The target is a DUF493 family protein from a Bdellovibrionales bacterium, with this sequence: MTKSRYTGDHSKFKSVLEAEYTWPADYMFKFIVPKDSVPKVEAMFPHHPISFRNSRNGNYISATITIRADSADLIIAIYEKASHIKGLIAL

The binder is a 117-residue nanobody, which starts as: QVQLVESGGGLVQSGDSLRLSCTASGRISDFILVGWYRQAPGKRRELVADIQKLGFITYADSVKGRFTISRDNTKDTVYLQMNSLKPEDTAVYYCNAKKGADVTDYWGKGTQVTVSS

A model of the two together, with the target as the first chain:
Amino acid sequence: MTKSRYTGDHSKFKSVLEAEYTWPADYMFKFIVPKDSVPKVEAMFPHHPISFRNSRNGNYISATITIRADSADLIIAIYEKASHIKGLIAL
Amino acid sequence: QVQLVESGGGLVQSGDSLRLSCTASGRISDFILVGWYRQAPGKRRELVADIQKLGFITYADSVKGRFTISRDNTKDTVYLQMNSLKPEDTAVYYCNAKKGADVTDYWGKGTQVTVSS
Repeated sequence: MTKSRYTGDHSKFKSVLEAEYTWPADYMFKFIVPKDSVPKVEAMFPHHPISFRNSRNGNYISATITIRADSADLIIAIYEKASHIKGLIAL
Repeated sequence: QVQLVESGGGLVQSGDSLRLSCTASGRISDFILVGWYRQAPGKRRELVADIQKLGFITYADSVKGRFTISRDNTKDTVYLQMNSLKPEDTAVYYCNAKKGADVTDYWGKGTQVTVSS
């Protein structure tokens, strides 16, 4: 399989975050992941509670995590790390 | 009921460019993921490129640097700009969209791309 994960330019997303938040702020991540990827999501957030919800599809799980973020750069770094999880969709 | 309609396929020569379009009958901004798959004869359907609602993009390694995915929410359309085409890119290209937390899949009927040497 020759598939890869690639994230685009973050400068526009960072501008949106800076316009909408004053740091530190609570930021809610919501990811849709294949069931097989749940351990990788758990490994990303070892010190935060994760709320999991099954999808009707049966092969996907919704994961919700709220983090007290000190900066937009932290949020972007988390999305970058998450992008390496196969099949992950960020909501 | 959502319909996805692909267009822009055809027969081209190696090195040429093509632009594929996928127009949704509903609002494309409502999908959590929209993108392109391709299937060559005798091969499995494979991801080419997709774009998430938040704008994160994935490309297959075989097309990185040559193909560009983009989305125009005002036209409910996703594009695949295919540059430097190779015979290996010959396939039926399918538009795919995923909707909702249940990840409901919608597929187009496909458009043929044939690249001659």

The site on the target takes in the N-terminal loop from Met1 to Thr7, a largely hydrophobic group made of Phe13, Tyr79 and Ile89 to Leu91, and a polar loop from Ser55 to Gly58, along with strand residues such as Ile32, Arg53 and Tyr60. The nanobody meets it mainly through its three binding loops, CDR1, CDR2 and CDR3. Numbering runs sequentially along each chain, without an antibody scheme.

All structures and binding outcomes here are modeled predictions, not measurements. Each candidate mutates the nanobody and is compared with the baseline, the best design so far.

What does Ile57→Gln do in CDR2? Predicted affinity is essentially unchanged. Isoleucine only grazes the target's Tyr6 and Thr7, and glutamine just brushes its Arg5, so there seems little to gain or lose at this peripheral position.

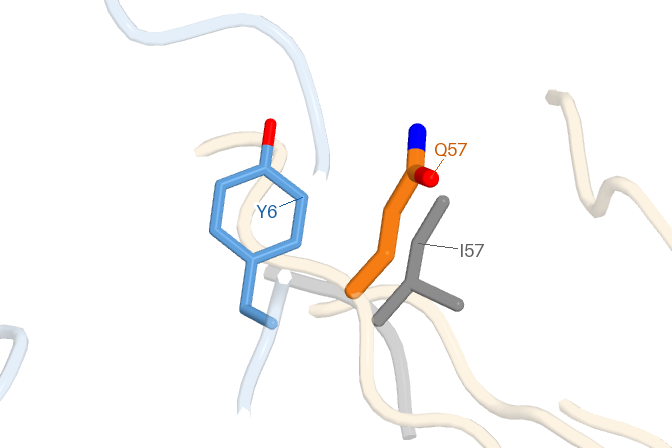
Ile57→Gln beside target Tyr6, with the old side chain in gray, the new one in orange and the target in blue. Only one of the repeated predictions is pictured each time, with dashes for its possible hydrogen bonds; some don't hold up in repeat predictions, and the text doesn't count them.

How does Val103→Phe fare in CDR3? The predicted effect is negative. Valine rests against target Tyr60 while its backbone hydrogen-bonds to target Asn57. The mutant cannot be placed reliably, so it is only an inference that the ring is too bulky here.

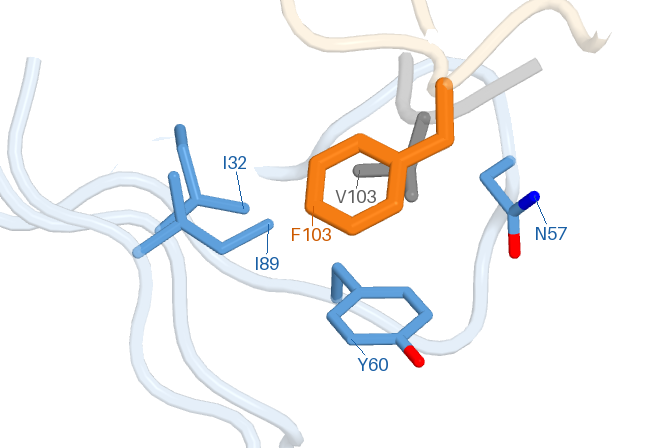
Val103→Phe with target Ile32, Asn57, Tyr60 and Ile89.

What about Phe56→Leu in CDR2 together with Ala101→Leu in CDR3? The pair is predicted to be harmless, with no real gain. Phe56 contacts the target's Thr7, Phe13, Tyr79 and Ala90, whereas Leu56 reaches Tyr6 and Tyr79. Leu101 settles against target Ile32, which alanine hardly reaches. A loss and a gain may cancel, but this candidate cannot separate them.

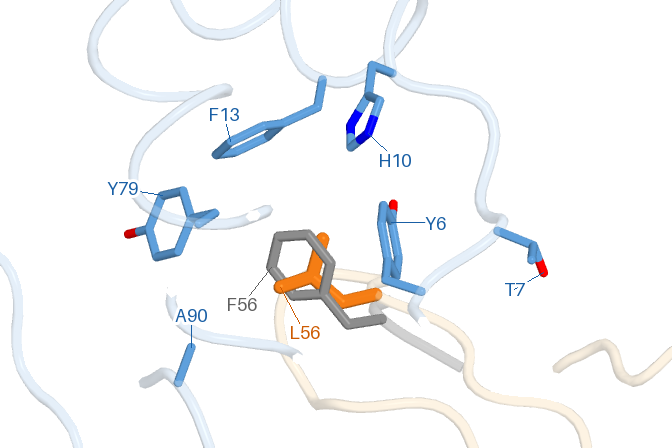
Phe56→Leu among target Tyr6, Thr7, Phe13, Tyr79 and Ala90.

What happens when Thr58→Asp puts a charge in CDR2? Predicted affinity stays about level. Threonine lies against target Arg5, and although an acid might pair with that arginine, the modeled aspartate merely skims target Thr2. A nearby opposite charge does not guarantee a salt bridge.

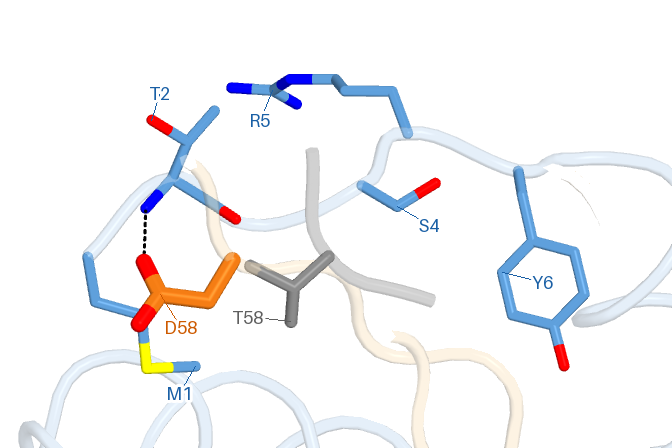
Thr58→Asp near target Thr2, Ser4, Arg5 and Tyr6.

And Leu54→Gly, which removes a CDR2 side chain? The predicted effect is neutral. Leucine's packing against the target's Tyr79, Ala90 and Leu91 gives way to a backbone hydrogen bond with Ala90. The binder's Asp102 also gains hydrogen bonds to target Ser55 and Asn57, and these additions may offset the loss.

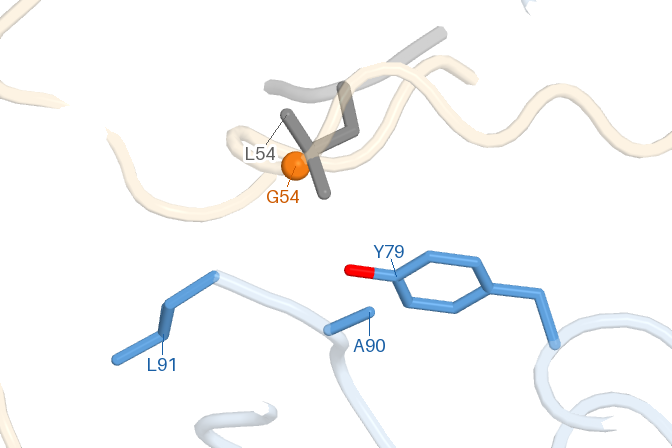
Leu54→Gly with target Tyr79, Ala90 and Leu91.

How does CDR3 respond to Asp102→Leu? Predicted affinity is lower. Aspartate forms a salt bridge with target Arg56 and a hydrogen bond to its backbone. Leucine's side chain can do neither, a likely reason for the drop, though the mutant's binding geometry is uncertain.

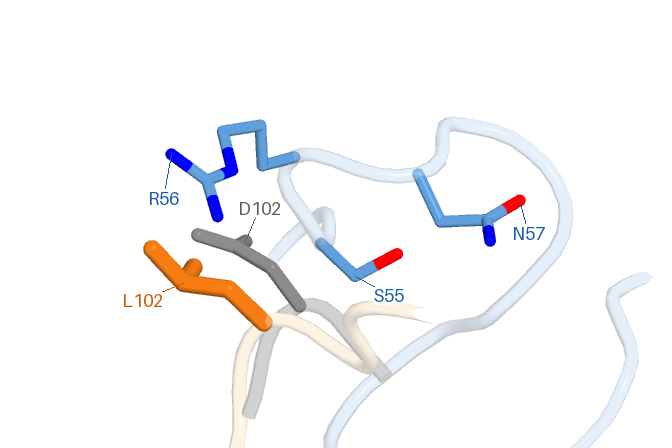
Asp102→Leu beside target Ser55, Arg56 and Asn57.

What comes of Leu33→Arg in CDR1? It is predicted to be very harmful. Leucine makes a hydrophobic contact with target Ile89. No dependable arrangement emerges for arginine, whose long, charged side chain is probably costly to bury against such a nonpolar partner.

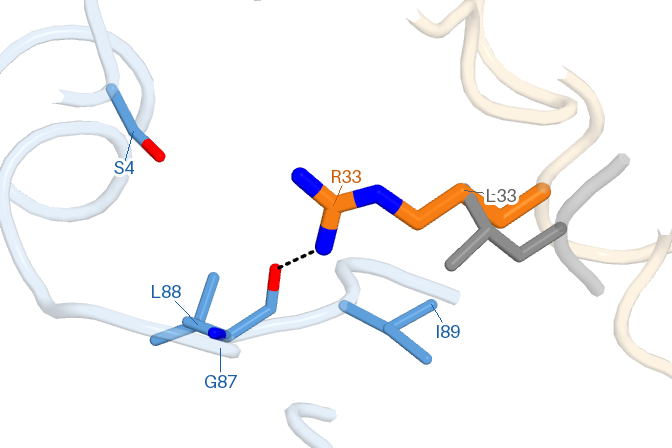
Leu33→Arg with target Ser4, Gly87, Leu88 and Ile89.

Where does Tyr59→Thr in CDR2 leave the design? It performs about like the baseline in silico. Tyrosine leans on target Tyr6 and hydrogen-bonds through its backbone to target Ser4, while threonine only grazes target Lys3. The contacts do not explain why that loss costs so little.

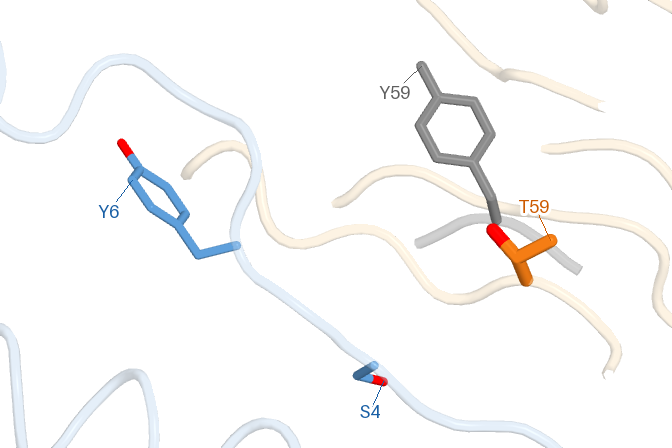
Tyr59→Thr beside target Ser4 and Tyr6.

What does Phe56→Gln do? The predicted effect is negative. Phenylalanine sits among the target's Phe13, Tyr79 and Ala90, and a polar amide is plausibly a poor substitute in that hydrophobic company. The mutant complex is too uncertain to show where glutamine goes.

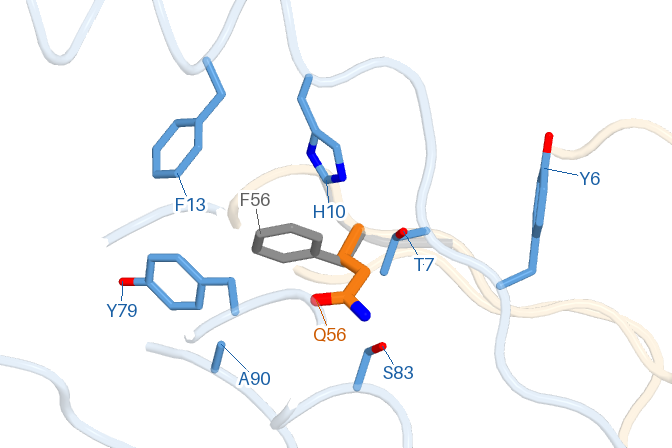
Phe56→Gln laid onto the earlier design's pose, with target Tyr6, Phe13, Tyr79 and Ala90.

How about Phe56→Trp at the same position? This mutation is predicted to be harmless, without improving on the baseline. Tryptophan keeps the target's Tyr79 and Ala90 and exchanges Thr7 and Phe13 for Tyr6 and Ser83. The patch appears to have room for a larger aromatic ring.

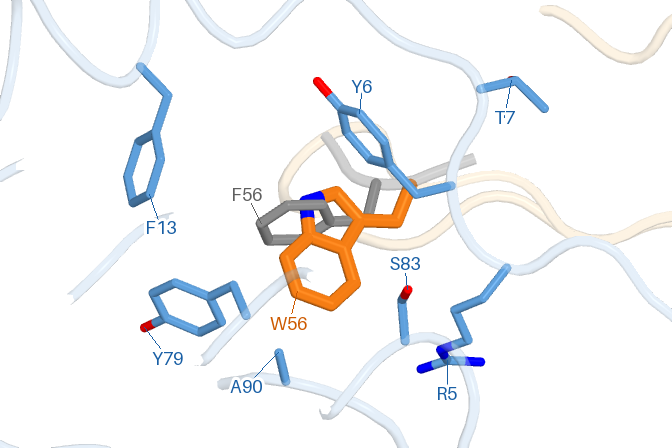
Phe56→Trp among target Tyr6, Phe13, Tyr79, Ser83 and Ala90.

What if Phe56→Ile is combined with Asp102→Tyr? Predicted affinity is far lower. The candidate gives up both the ring against target Tyr79 and the charge facing target Arg56, and it has no trustworthy placement. Either loss could contribute, and their shares are unknown.

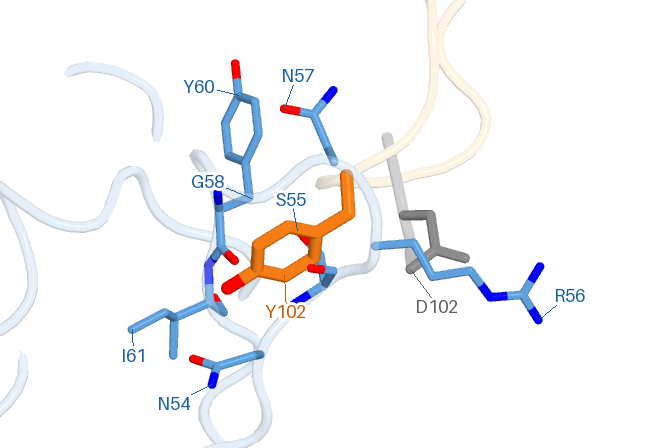
Asp102→Tyr laid onto the earlier design's pose, with target Ser55, Arg56, Asn57 and Tyr60.

And if Asp102→Tyr is paired with Ala101→Leu? This candidate underperforms in silico. Leu101 meets the target's Ile32 and Tyr60, and Tyr102 lies against target Ser55 and Arg56 without aspartate's hydrogen bond or salt bridge. The nanobody shifts, and its Val103 loses target Tyr60. As with leucine at 102, missing polar bonds are a plausible cause.

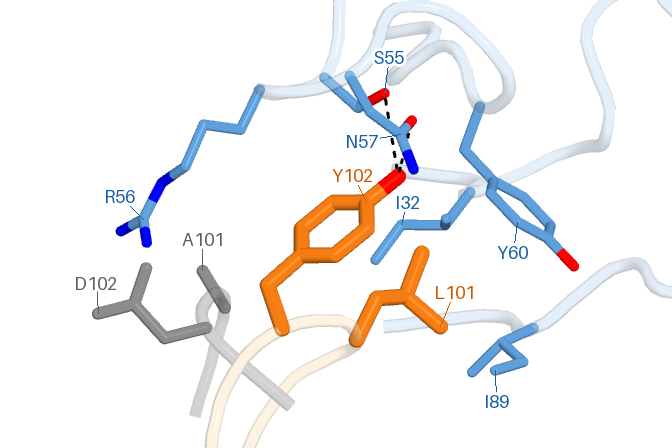
Asp102→Tyr and Ala101→Leu with target Ile32, Ser55, Arg56 and Tyr60, the old binder laid onto the new pose.

How does Tyr59→Gln compare? Predicted affinity hardly moves, so the starting design is still the baseline. Glutamine trades contacts with the target's Ser4 and Tyr6 for glancing ones with Thr2, Lys3 and Arg5, and the binder's Asp61 gains a backbone hydrogen bond to target Met1. Like threonine, it suggests this ring is dispensable.

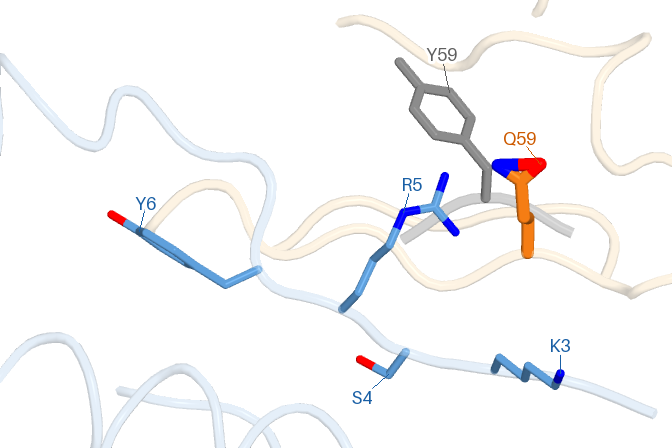
Tyr59→Gln near target Lys3, Ser4, Arg5 and Tyr6.

What happens with Phe31→Leu in CDR1 plus Ile57→Gln? The predicted effect is positive, and both mutations enter the baseline. Neither residue at 31 holds a lasting contact with the target, and Gln57 only skims the target's Ser4 to Thr7, so the contacts offer no explanation. Because Ile57→Gln alone is neutral, Leu31 probably matters, by itself or with Gln57, perhaps through loop shape.

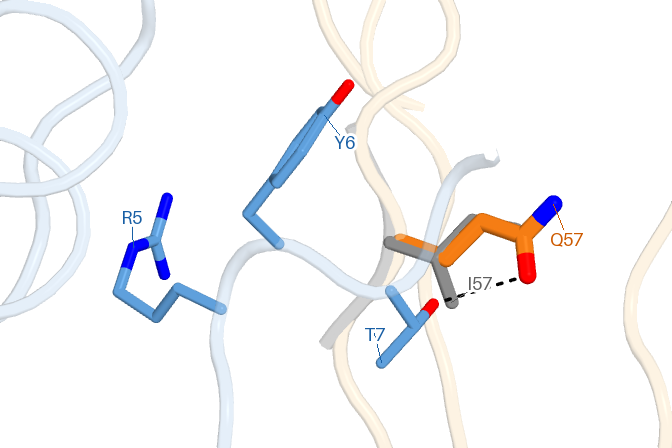
Ile57→Gln beside target Arg5, Tyr6 and Thr7.

On this baseline, what does Phe56→Leu do alone? It is predicted to be strongly harmful. Leucine keeps the target's Tyr6 and Tyr79 but loses Ala90, and may fill the space less well than a flat ring. Its earlier neutral showing came alongside Ala101→Leu on the starting design, so context seems to matter.

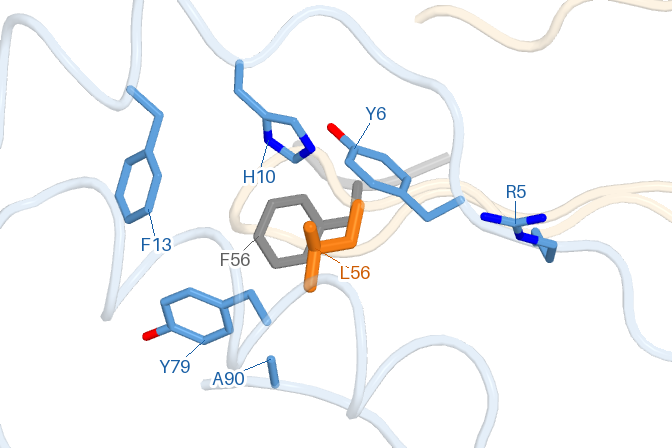
Phe56→Leu with target Tyr6, Phe13, Tyr79 and Ala90.

What does Ala101→Leu do alone? Predicted affinity is higher, and the mutation joins the baseline. Alanine scarcely reaches the target's Ile32 and Ser55, while leucine nestles against both. Next door, the binder's Asp102 gains hydrogen bonds to target Ser55 and the backbone of Asn57, though its own backbone loses a bond to Asn57. The longer side chain likely fills a gap and helps seat CDR3.

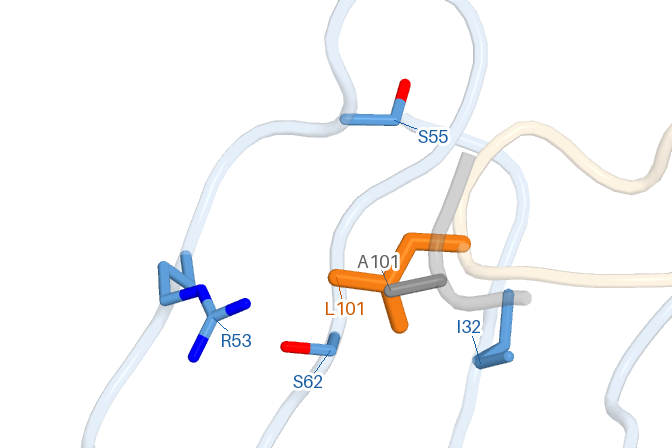
Ala101→Leu among target Ile32, Arg53, Ser55 and Ser62.

How do Leu54→Phe and Phe56→Met work together? The candidate underperforms by a wide margin in silico. Phe54 trades target Tyr79 for Phe13, while Met56 loses target Phe13 and adds Tyr6, Ser83 and Leu88. In CDR3, Leu101 loses the target's Ile32 and Ser55, and Asp102 loses its Ser55 bond while gaining a salt bridge to target Arg56. Repacking CDR2 may unsettle CDR3, though neither mutation can be singled out.

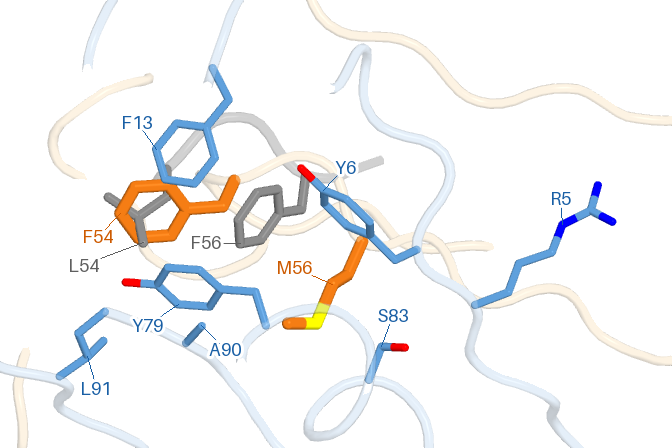
Phe56→Met and Leu54→Phe with target Tyr6, Phe13, Tyr79, Ala90 and Leu91.

What is the effect of Phe56→Leu with Leu101 in place? Predicted affinity is much lower. Position 56 exchanges the target's Phe13, Tyr79 and Ala90 for Tyr6 and Ser83. Leu101 loses target Ser55, and Asp102 swaps its hydrogen bonds to target Ser55 and Asn57 for the Arg56 salt bridge. The same two leucines are neutral on the starting design, so the ring's value apparently depends on the Leu31 and Gln57 background.

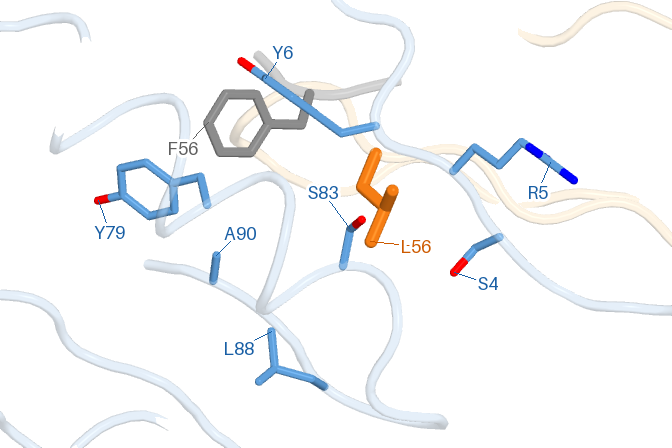
Phe56→Leu near target Tyr6, Tyr79, Ser83 and Ala90.

What does Gln52→Thr do in CDR2? It is predicted to be helpful and is carried forward. Glutamine touches target Ile89 and hydrogen-bonds to the backbone of target Ala90, whereas threonine sits against target Tyr6. The shorter, branched side chain may let the surfaces fit well enough to outweigh the lost bond.

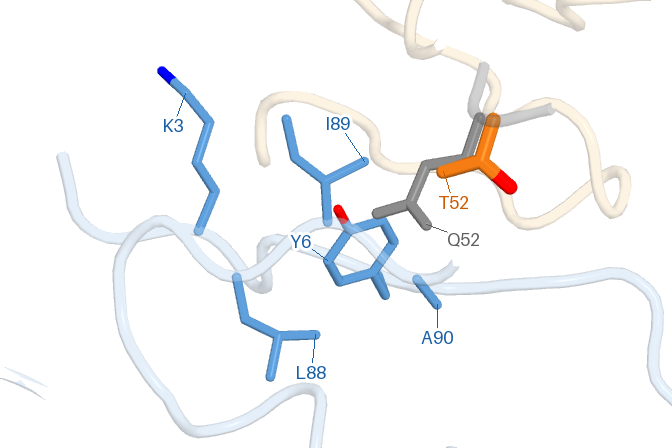
Gln52→Thr with target Tyr6, Leu88, Ile89 and Ala90.

That candidate is the best overall. Carrying Phe31→Leu, Gln52→Thr, Ile57→Gln and Ala101→Leu, it far outperforms the starting design in silico, and its interface is modeled with confidence. Its sequence is: QVQLVESGGGLVQSGDSLRLSCTASGRISDLILVGWYRQAPGKRRELVADITKLGFQTYADSVKGRFTISRDNTKDTVYLQMNSLKPEDTAVYYCNAKKGLDVTDYWGKGTQVTVSS

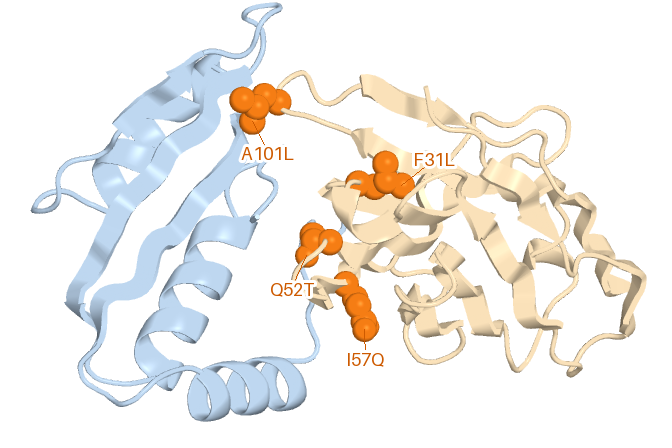
The whole final complex, with the target in pale blue, the binder in pale orange and the side chains that differ from the start as orange spheres.

For this target, the predictions favor a hydrophobic center. The binder's Phe56 lies among target Tyr6, Phe13, Tyr79 and Ala90, supported by Leu54, while the binder's Ile32 and Leu33 cover target Ile89. An aromatic ring is the safest choice at 56, and compact threonine is preferred to glutamine at 52. At the target's N-terminal loop, Arg5 forms a salt bridge with the binder's Asp50 and a backbone hydrogen bond with its Thr58.

In CDR3, they favor leucine at 101 to reach target Ile32, aspartate at 102 to hydrogen-bond with the target's Ser55 to Asn57, and a modest valine at 103 against target Tyr60. Those hydrogen bonds seem to count for more than the Arg56 salt bridge, which the best design lacks.

Binder positions 54, 57, 58 and 59 tolerate the single mutations tried on the starting design. The changes the predictions argue against are arginine at 33, a bulky ring at 103, leucine or tyrosine at 102, and giving up the aromatic ring at 56, especially once Leu31 and Gln57 are in place.